Nanobody Variants Against a Bacterial DUF1492 Domain-Containing Protein

A glutamine sits amid the largely helical binding site of this bacterial DUF1492 domain-containing protein, offering a nanobody both hydrogen bonds and a surface to rest against. All structures and binding effects described here are predicted by computation, not measured.

Target sequence: MNAKEYLKQAFYLDKRINSKLEQVESLNALATKATSTLSDMPKSPNRGTSKLEDTIIKIVDLQEEINRDIDKLVDLKKEIVRTIKKIEDKELQVVLEKRYLCFESWEKIAVEMNYSIQHIFRLHSKALKNIEI

Starting nanobody: QVQLVESGGGLVQAGGSLRLSCAASGLTFSDYIVGWFRQAPGKEREFVAAIFPNGGIHYADSVKGRFTISRDNSKNTQYLQMNSLKPEDTAVYYCAALLTGSRPSYGRTLYWGQGTQVTVSS

The predicted pose of the binder on its target:
Amino acid sequence: MNAKEYLKQAFYLDKRINSKLEQVESLNALATKATSTLSDMPKSPNRGTSKLEDTIIKIVDLQEEINRDIDKLVDLKKEIVRTIKKIEDKELQVVLEKRYLCFESWEKIAVEMNYSIQHIFRLHSKALKNIEI
Amino acid sequence: QVQLVESGGGLVQAGGSLRLSCAASGLTFSDYIVGWFRQAPGKEREFVAAIFPNGGIHYADSVKGRFTISRDNSKNTQYLQMNSLKPEDTAVYYCAALLTGSRPSYGRTLYWGQGTQVTVSS
Repeated sequence: MNAKEYLKQAFYLDKRINSKLEQVESLNALATKATSTLSDMPKSPNRGTSKLEDTIIKIVDLQEEINRDIDKLVDLKKEIVRTIKKIEDKELQVVLEKRYLCFESWEKIAVEMNYSIQHIFRLHSKALKNIEI
Repeated sequence: QVQLVESGGGLVQAGGSLRLSCAASGLTFSDYIVGWFRQAPGKEREFVAAIFPNGGIHYADSVKGRFTISRDNSKNTQYLQMNSLKPEDTAVYYCAALLTGSRPSYGRTLYWGQGTQVTVSS
């Protein structure tokens, strides 16, 4: 696994967590609407009850996955922090931290460090060469 | 730190009643789907009842008409009134809070209590 692949692991896991949260949000909205319908309307005895329960169970299952992924992300970030700290040049550390731990865009990093985006790319390339996996 | 604490479990004869309580600290129940799940030994966790932030309530078919879920927002506490209890209601009952909003920058999306034992003798 190359240095860039190693450092991106936290970013990919963060994106997976966000994707699952979007799924939970959709299921929560569906379940909330169905609950309002049940309380406001006459209905057949079995309409919607089993489906709403299934939706709640899906939400629980997804949220348990999300919690496990969050635990993995915390551990992975700790490992990446230790790896970045082995680099002697503090400026290179900051570029890697902002990019791979804070998930900042290149444009934001450039603004915050008061550099051109081309200079940030150069620092980033240098930083990757200094990563010992 | 979020904490959910159940109470009110115990031993009761069939046909009897129990009232479970779940008090929360570190979160506001009115912002969550809150509810109860149960698990008997050797069986999968089963949904029992839930209250949604909009106040909507849902029961599992196996408990509908016998169990009543309620929430007291001033005490940050939810309750499960269990009437006409049957031996098949015997389980550990868990309080749960399910996130309905945006990803917290800090914390979990699902919280469980420690569980309280309910045993219904025939």

Numbering runs sequentially along each chain rather than following an antibody scheme. At the start, the binder's CDR3 grips that glutamine, the target's Q63, and nearby N67. CDR2 lies against the target's A31, T32 and I56, while the framework covers its V60. Every edit is to the binder and is compared with the working design, the best so far.

1. T100→G, R103→H and L110→F alter CDR3. T100 grazes the target's N28, R103 forms a salt bridge with its D14, and L110 rests on its Q63 and E64. Our model estimates that this variant sharply diminishes binding. No reliable pose emerges. Shorter, mostly neutral histidine may lose the salt bridge, but any of the edits could be responsible.

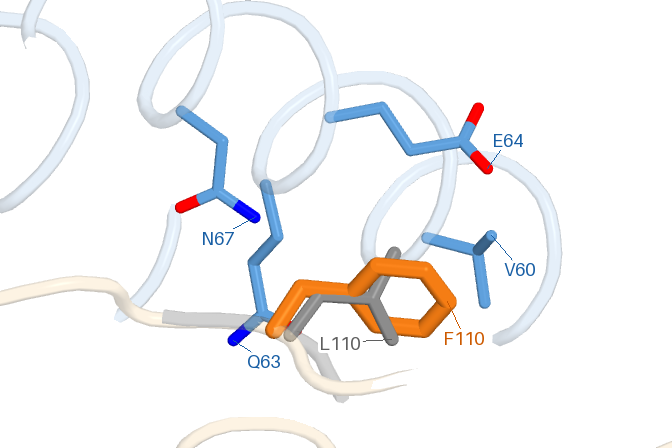
L110→F beside the target's V60, Q63, E64 and N67, with the old side chain gray, the new one orange and target residues blue. These views use one predicted model apiece and draw its polar contacts as dashes; only those that persist from model to model count as bonds in the text.

2. V34→L in CDR1 and Y106→L in CDR3 replace residues with no stable target contact, while I57→T in CDR2 replaces one that brushes the target's T35. If these edits are applied, binding is predicted to go up, and this becomes the working design. The edited positions gain no contacts. Elsewhere, the binder's H58 meets the target's I56, and CDR3 loses some backbone hydrogen bonds. The contacts do not clearly explain the gain.

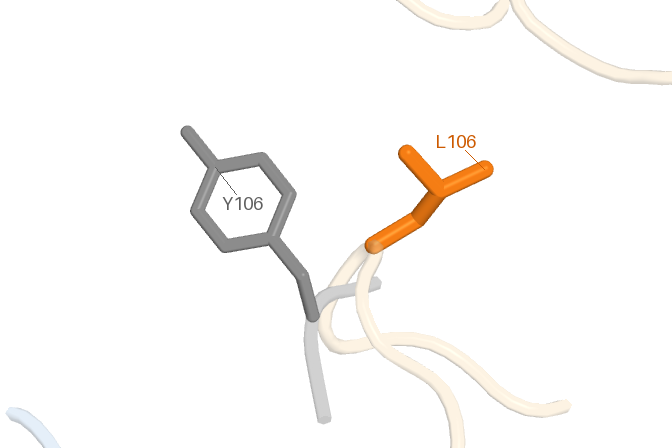
Y106→L, with no target residue near enough to be drawn.

3. Let's talk about T57→F, L99→M, P104→A and R108→S. T57 skims the target's T35, L99's backbone bonds to its Q63, R108 pairs with its D71, and P104 has no steady partner. The set is predicted to hurt binding badly. The model cannot place this variant with confidence, leaving the cause unresolved.

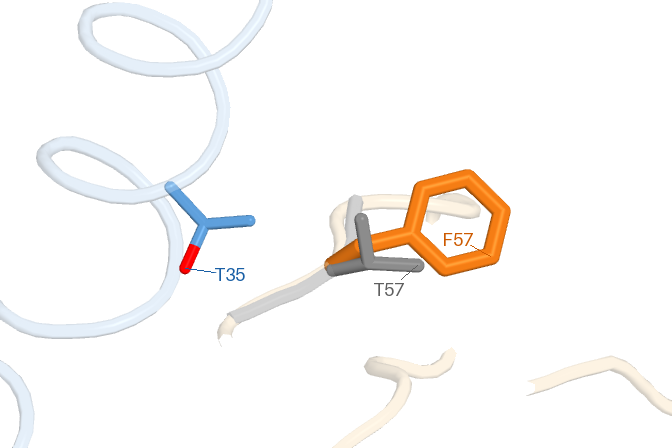
T57→F near the target's T35, overlaid on the earlier design's pose.

4. T109→V changes a CDR3 residue that lies against the target's Q63 and I66 and bonds to its N67 through both side chain and backbone. Our model estimates that this edit boosts binding, so it is carried forward. Valine keeps the packing and backbone bond but gives up the side-chain bond. It swaps threonine's hydroxyl for a methyl at similar size, which probably suits the nonpolar surface of I66.

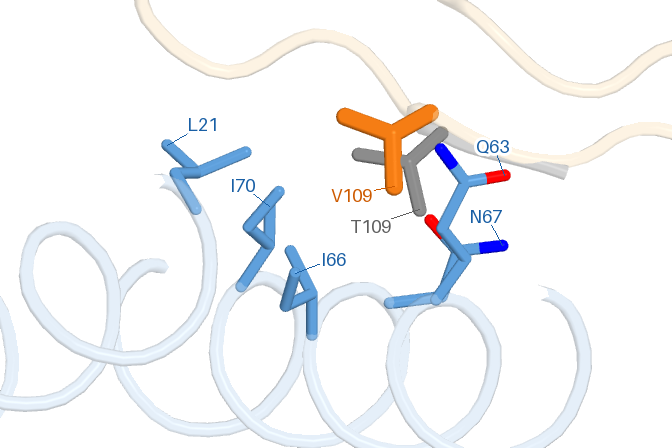
T109→V among the target's L21, Q63, I66, N67 and I70.

5. F52→L shrinks a CDR2 residue that covers the target's A31, T32, T35 and I56. With this edit, predicted binding stays about flat, and the working design keeps phenylalanine. Leucine retains only the A31 contact, suggesting that the ring's wider coverage adds little over this smaller hydrophobic side chain.

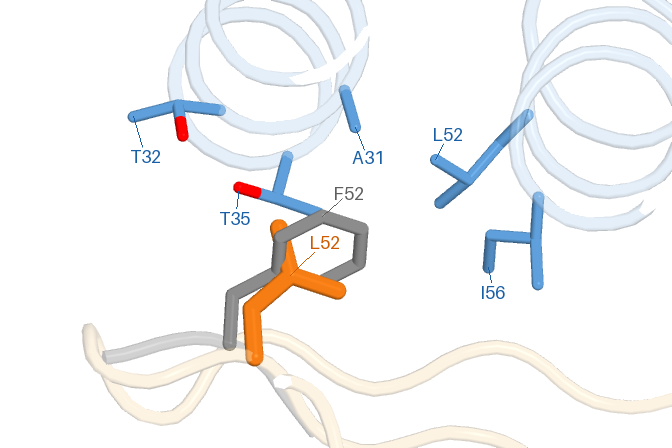
F52→L beside the target's A31, T32, T35, L52 and I56.

6. Consider F29→L, L34→T, L99→A and V109→T. The CDR1 residues F29 and L34 lack steady target contacts, L99's backbone bonds to the target's Q63, and V109 rests on its Q63 and I66. The combination is predicted to hurt binding. A99 and T109 add hydrogen bonds, but T109 loses I66. This fits the valine preference in variant 4, although the other edits may contribute.

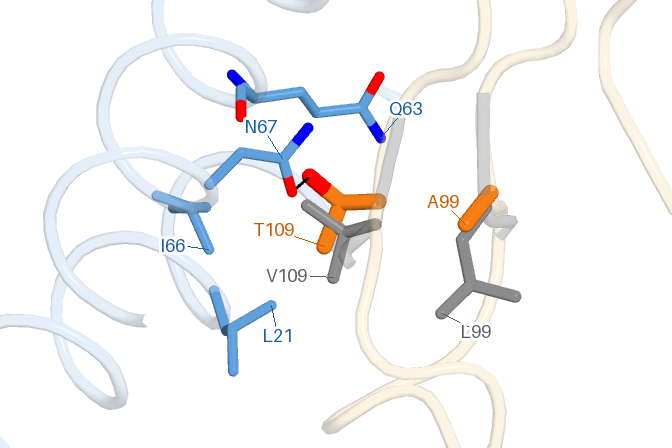
V109→T and L99→A near the target's L21, Q63, I66 and N67.

7. F52→N, T57→R and L98→I span CDR2 and CDR3. F52 covers the target's patch around A31, T57 now has no stable contact, and L98 sits on the target's I59 and V60. Our model estimates a large loss of binding. N52 only grazes A31 and T35, R57 finds no partner, and I98 loses I59. The binder's H58 also releases the target's T49 and E53. Reduced packing in both loops is a plausible cause.

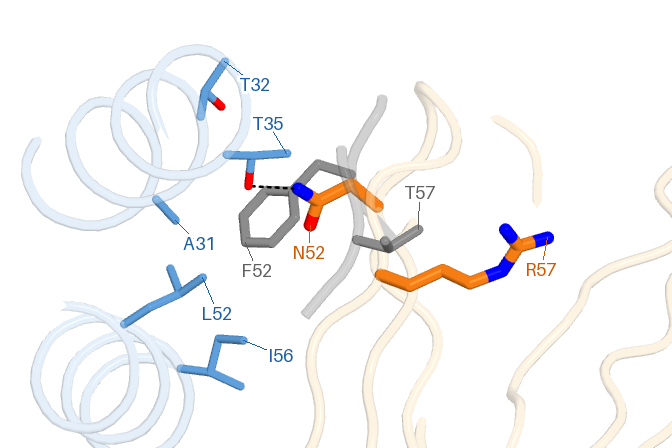
F52→N and T57→R with the target's A31, T32, T35, L52 and I56.

8. G56→N in CDR2 accompanies L106→Y and L110→A. G56 lightly touches the target's T35, L106 brushes its I70 and V74, and L110 lies on its Q63 and E64. If these edits are applied, binding is expected to fall steeply. N56 grazes T32, Y106 has no steady contact, and A110 loses E64. The binder's F52 and L98 also slip off T35 and I59, respectively. Alanine may leave a gap, though its effect is not isolated.

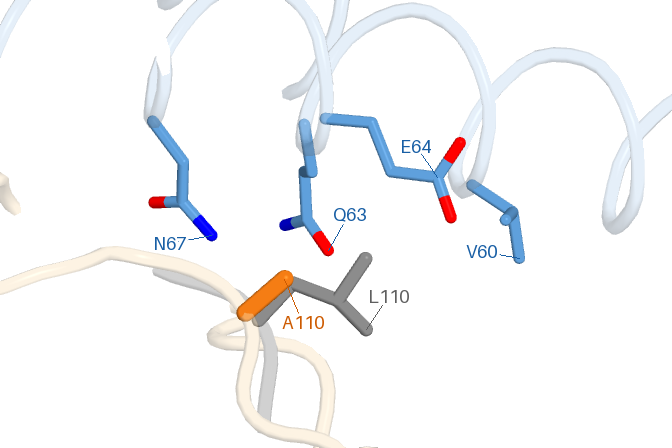
L110→A beside the target's V60, Q63, E64 and N67.

9. Take G56→V, L98→I, R108→K and L110→P. G56 skims the target's T35, L98 covers its I59 and V60, R108 pairs with its D71, and L110's backbone bonds to its N67. This set is predicted to hurt binding. V56 settles on T35 and K108 keeps the salt bridge, but I98 again loses I59. Proline, lacking a backbone NH, drops the N67 bond, and the binder's R103 loses the target's D14. These losses probably outweigh the added packing.

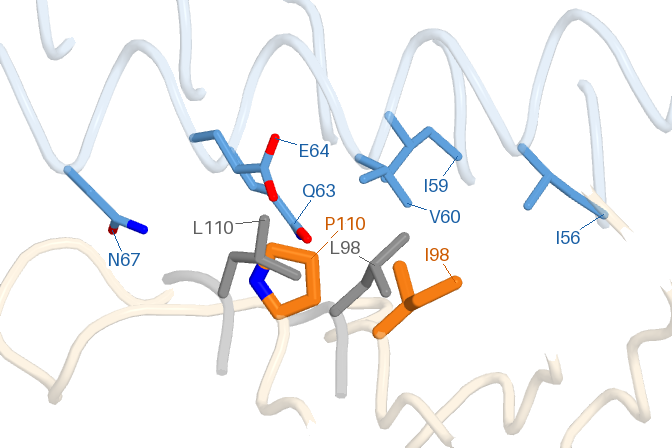
L110→P and L98→I near the target's I56, I59, V60, Q63, E64 and N67.

10. L99→D, R108→E and L110→E put acids into CDR3. L99 and L110 contact the target's Q63, and R108 pairs with its D71. Our model estimates that binding is greatly diminished. It finds no trustworthy pose. Repulsion from the target's acidic E64 and D71 is a likely contributor.

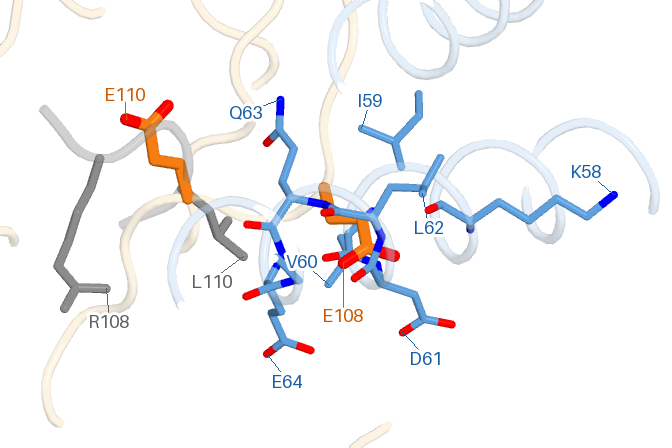
L110→E and R108→E near the target's D61, Q63, E64 and E65, overlaid on the earlier design's pose.

11. L110→R replaces the leucine that rests on the target's Q63 and E64 and bonds to its N67 through the backbone. If this edit is applied, predicted binding drops sharply. No dependable pose remains. Although arginine could in principle pair with E64, the position seems to need leucine's compact, nonpolar shape more than a complementary charge.

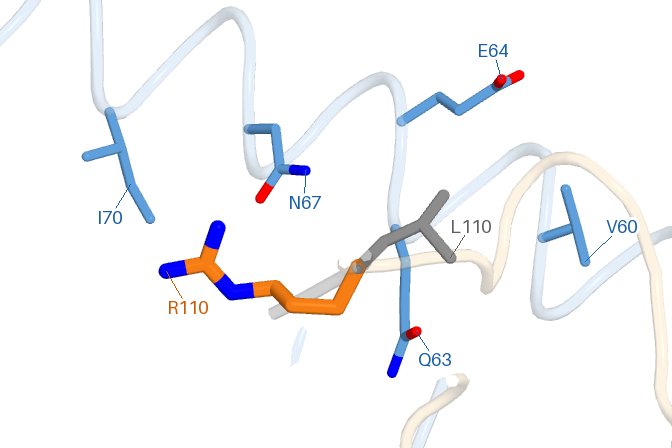
L110→R near the target's V60, Q63, E64, N67 and I70, overlaid on the earlier design's pose.

12. Let's talk about Y59→W, L98→G, L99→W and R108→F. Y59 in CDR2 grazes the target's T49, L98 covers its I59 and V60, L99 bonds to its Q63, and R108 pairs with its D71. Together they are predicted to hurt binding severely. The variant cannot be placed reliably. Glycine removes a hydrophobic side chain and loosens the loop, but the bulky replacements could also matter.

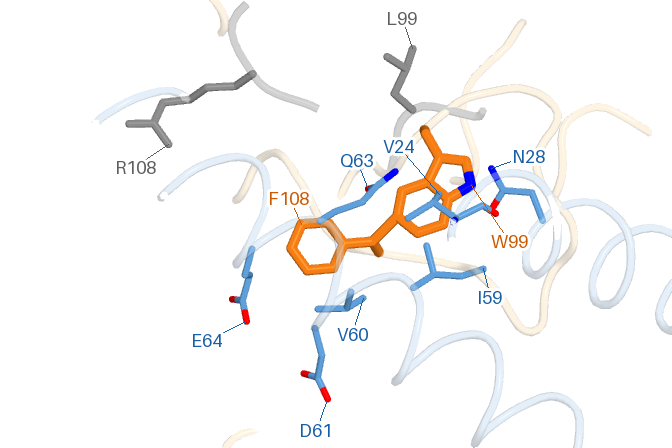
R108→F and L99→W near the target's N28, I59, V60, Q63 and E64, overlaid on the earlier design's pose.

13. L99→Y, P104→T, G107→S and R108→P all fall in CDR3. L99's backbone bonds to the target's Q63, P104 has no steady contact, G107 brushes the target's I70, and R108 touches its N67 and pairs with its D71. Our model estimates that the set boosts binding, making it the working design. Y99 keeps the backbone bond, T104 and S107 change little, and P108 merely grazes N67. The salt bridge is gone, as is the bond from the binder's W112 to the target's E64. The contacts do not explain the gain, though proline and serine might steady the loop.

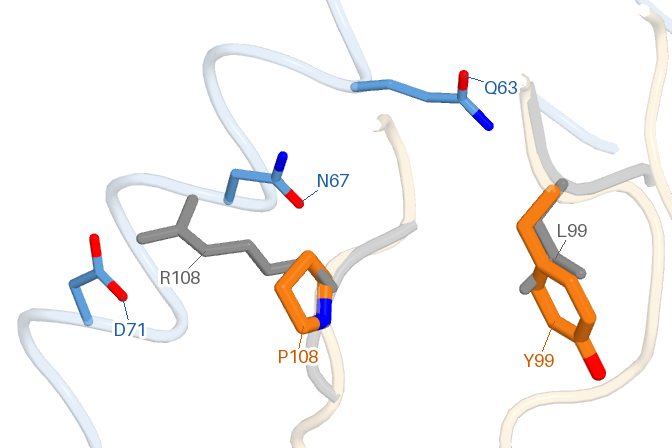
L99→Y and R108→P beside the target's Q63, N67 and D71.

14. F52→I comes with L106→M, V109→N and L110→I. F52 covers the target's patch around A31, L106 now rests on its V74, and V109 and L110 both lie against its Q63. With these edits, binding is expected to fall a long way. No convincing pose appears. Polar asparagine may suit the target's I66 poorly, and isoleucine branches differently from leucine, but neither effect is tested alone.

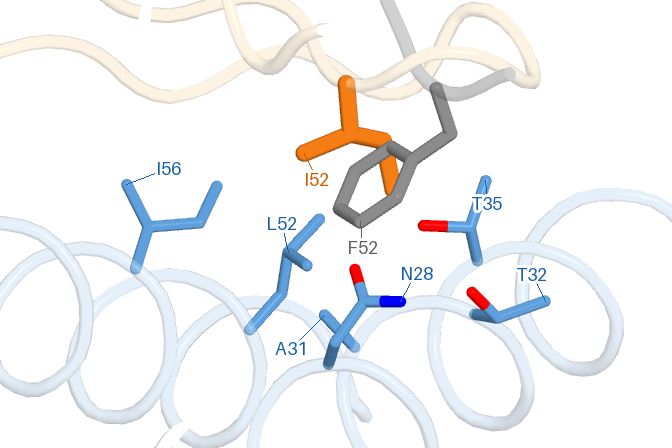
F52→I among the target's N28, A31, T32, T35, L52 and I56.

15. Consider A50→L and H58→S in CDR2, with V109→L and L110→K. A50 skims the target's I56, H58 contacts its T49, L52 and E53, and V109 and L110 hold its Q63 and N67. The combination is predicted to hurt binding greatly. The pose is uncertain. Lysine at 110 echoes the arginine of variant 11, though losing histidine's ring or crowding position 109 could contribute.

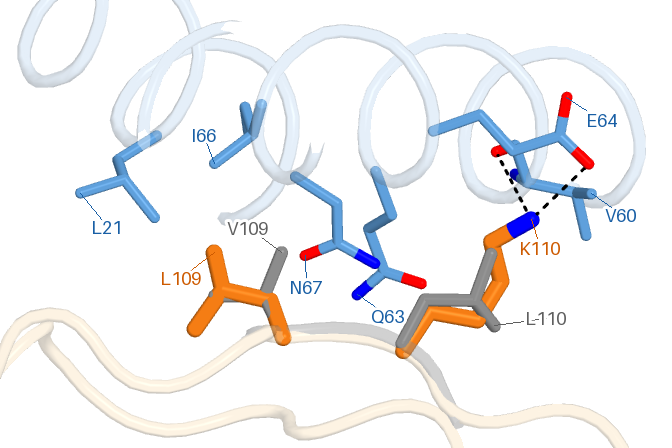
L110→K and V109→L near the target's L21, V60, Q63, E64, I66 and N67.

The best design is variant 13, which carries V34→L, I57→T, L99→Y, P104→T, Y106→L, G107→S, R108→P and T109→V. It has a confidently modelled interface and is predicted to bind far better than the start.

Final nanobody: QVQLVESGGGLVQAGGSLRLSCAASGLTFSDYILGWFRQAPGKEREFVAAIFPNGGTHYADSVKGRFTISRDNSKNTQYLQMNSLKPEDTAVYYCAALYTGSRTSLSPVLYWGQGTQVTVSS

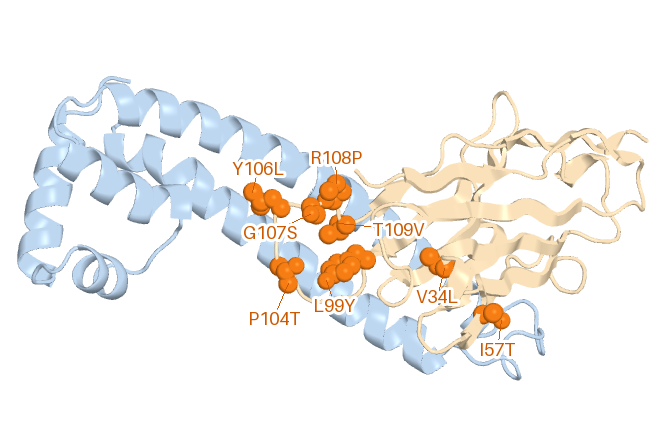
The final complex, with the target pale blue, the binder pale orange and side chains that differ from the start as orange spheres.

The predictions favor a binder that lays nonpolar side chains along the target's helices while its backbone, at positions 99, 109 and 110, bonds to the target's Q63 and N67. The clearest preferences are valine over threonine at 109, against the target's I66, and leucine at 110, where every replacement appears in a poorer variant. Position 52 accepts phenylalanine or leucine.

With less direct evidence, they favor keeping the binder's L98, F37 and W112 over the target's V60, L106 on its V74, and H58 against its T49 and E53. The binder's R103 and R45 retain salt bridges to the target's D14 and E64, whereas the bridge to D71 is dispensable in the final loop. The predictions argue against charge at 110, clusters of acids in CDR3, and trading hydrophobic packing for extra hydrogen bonds.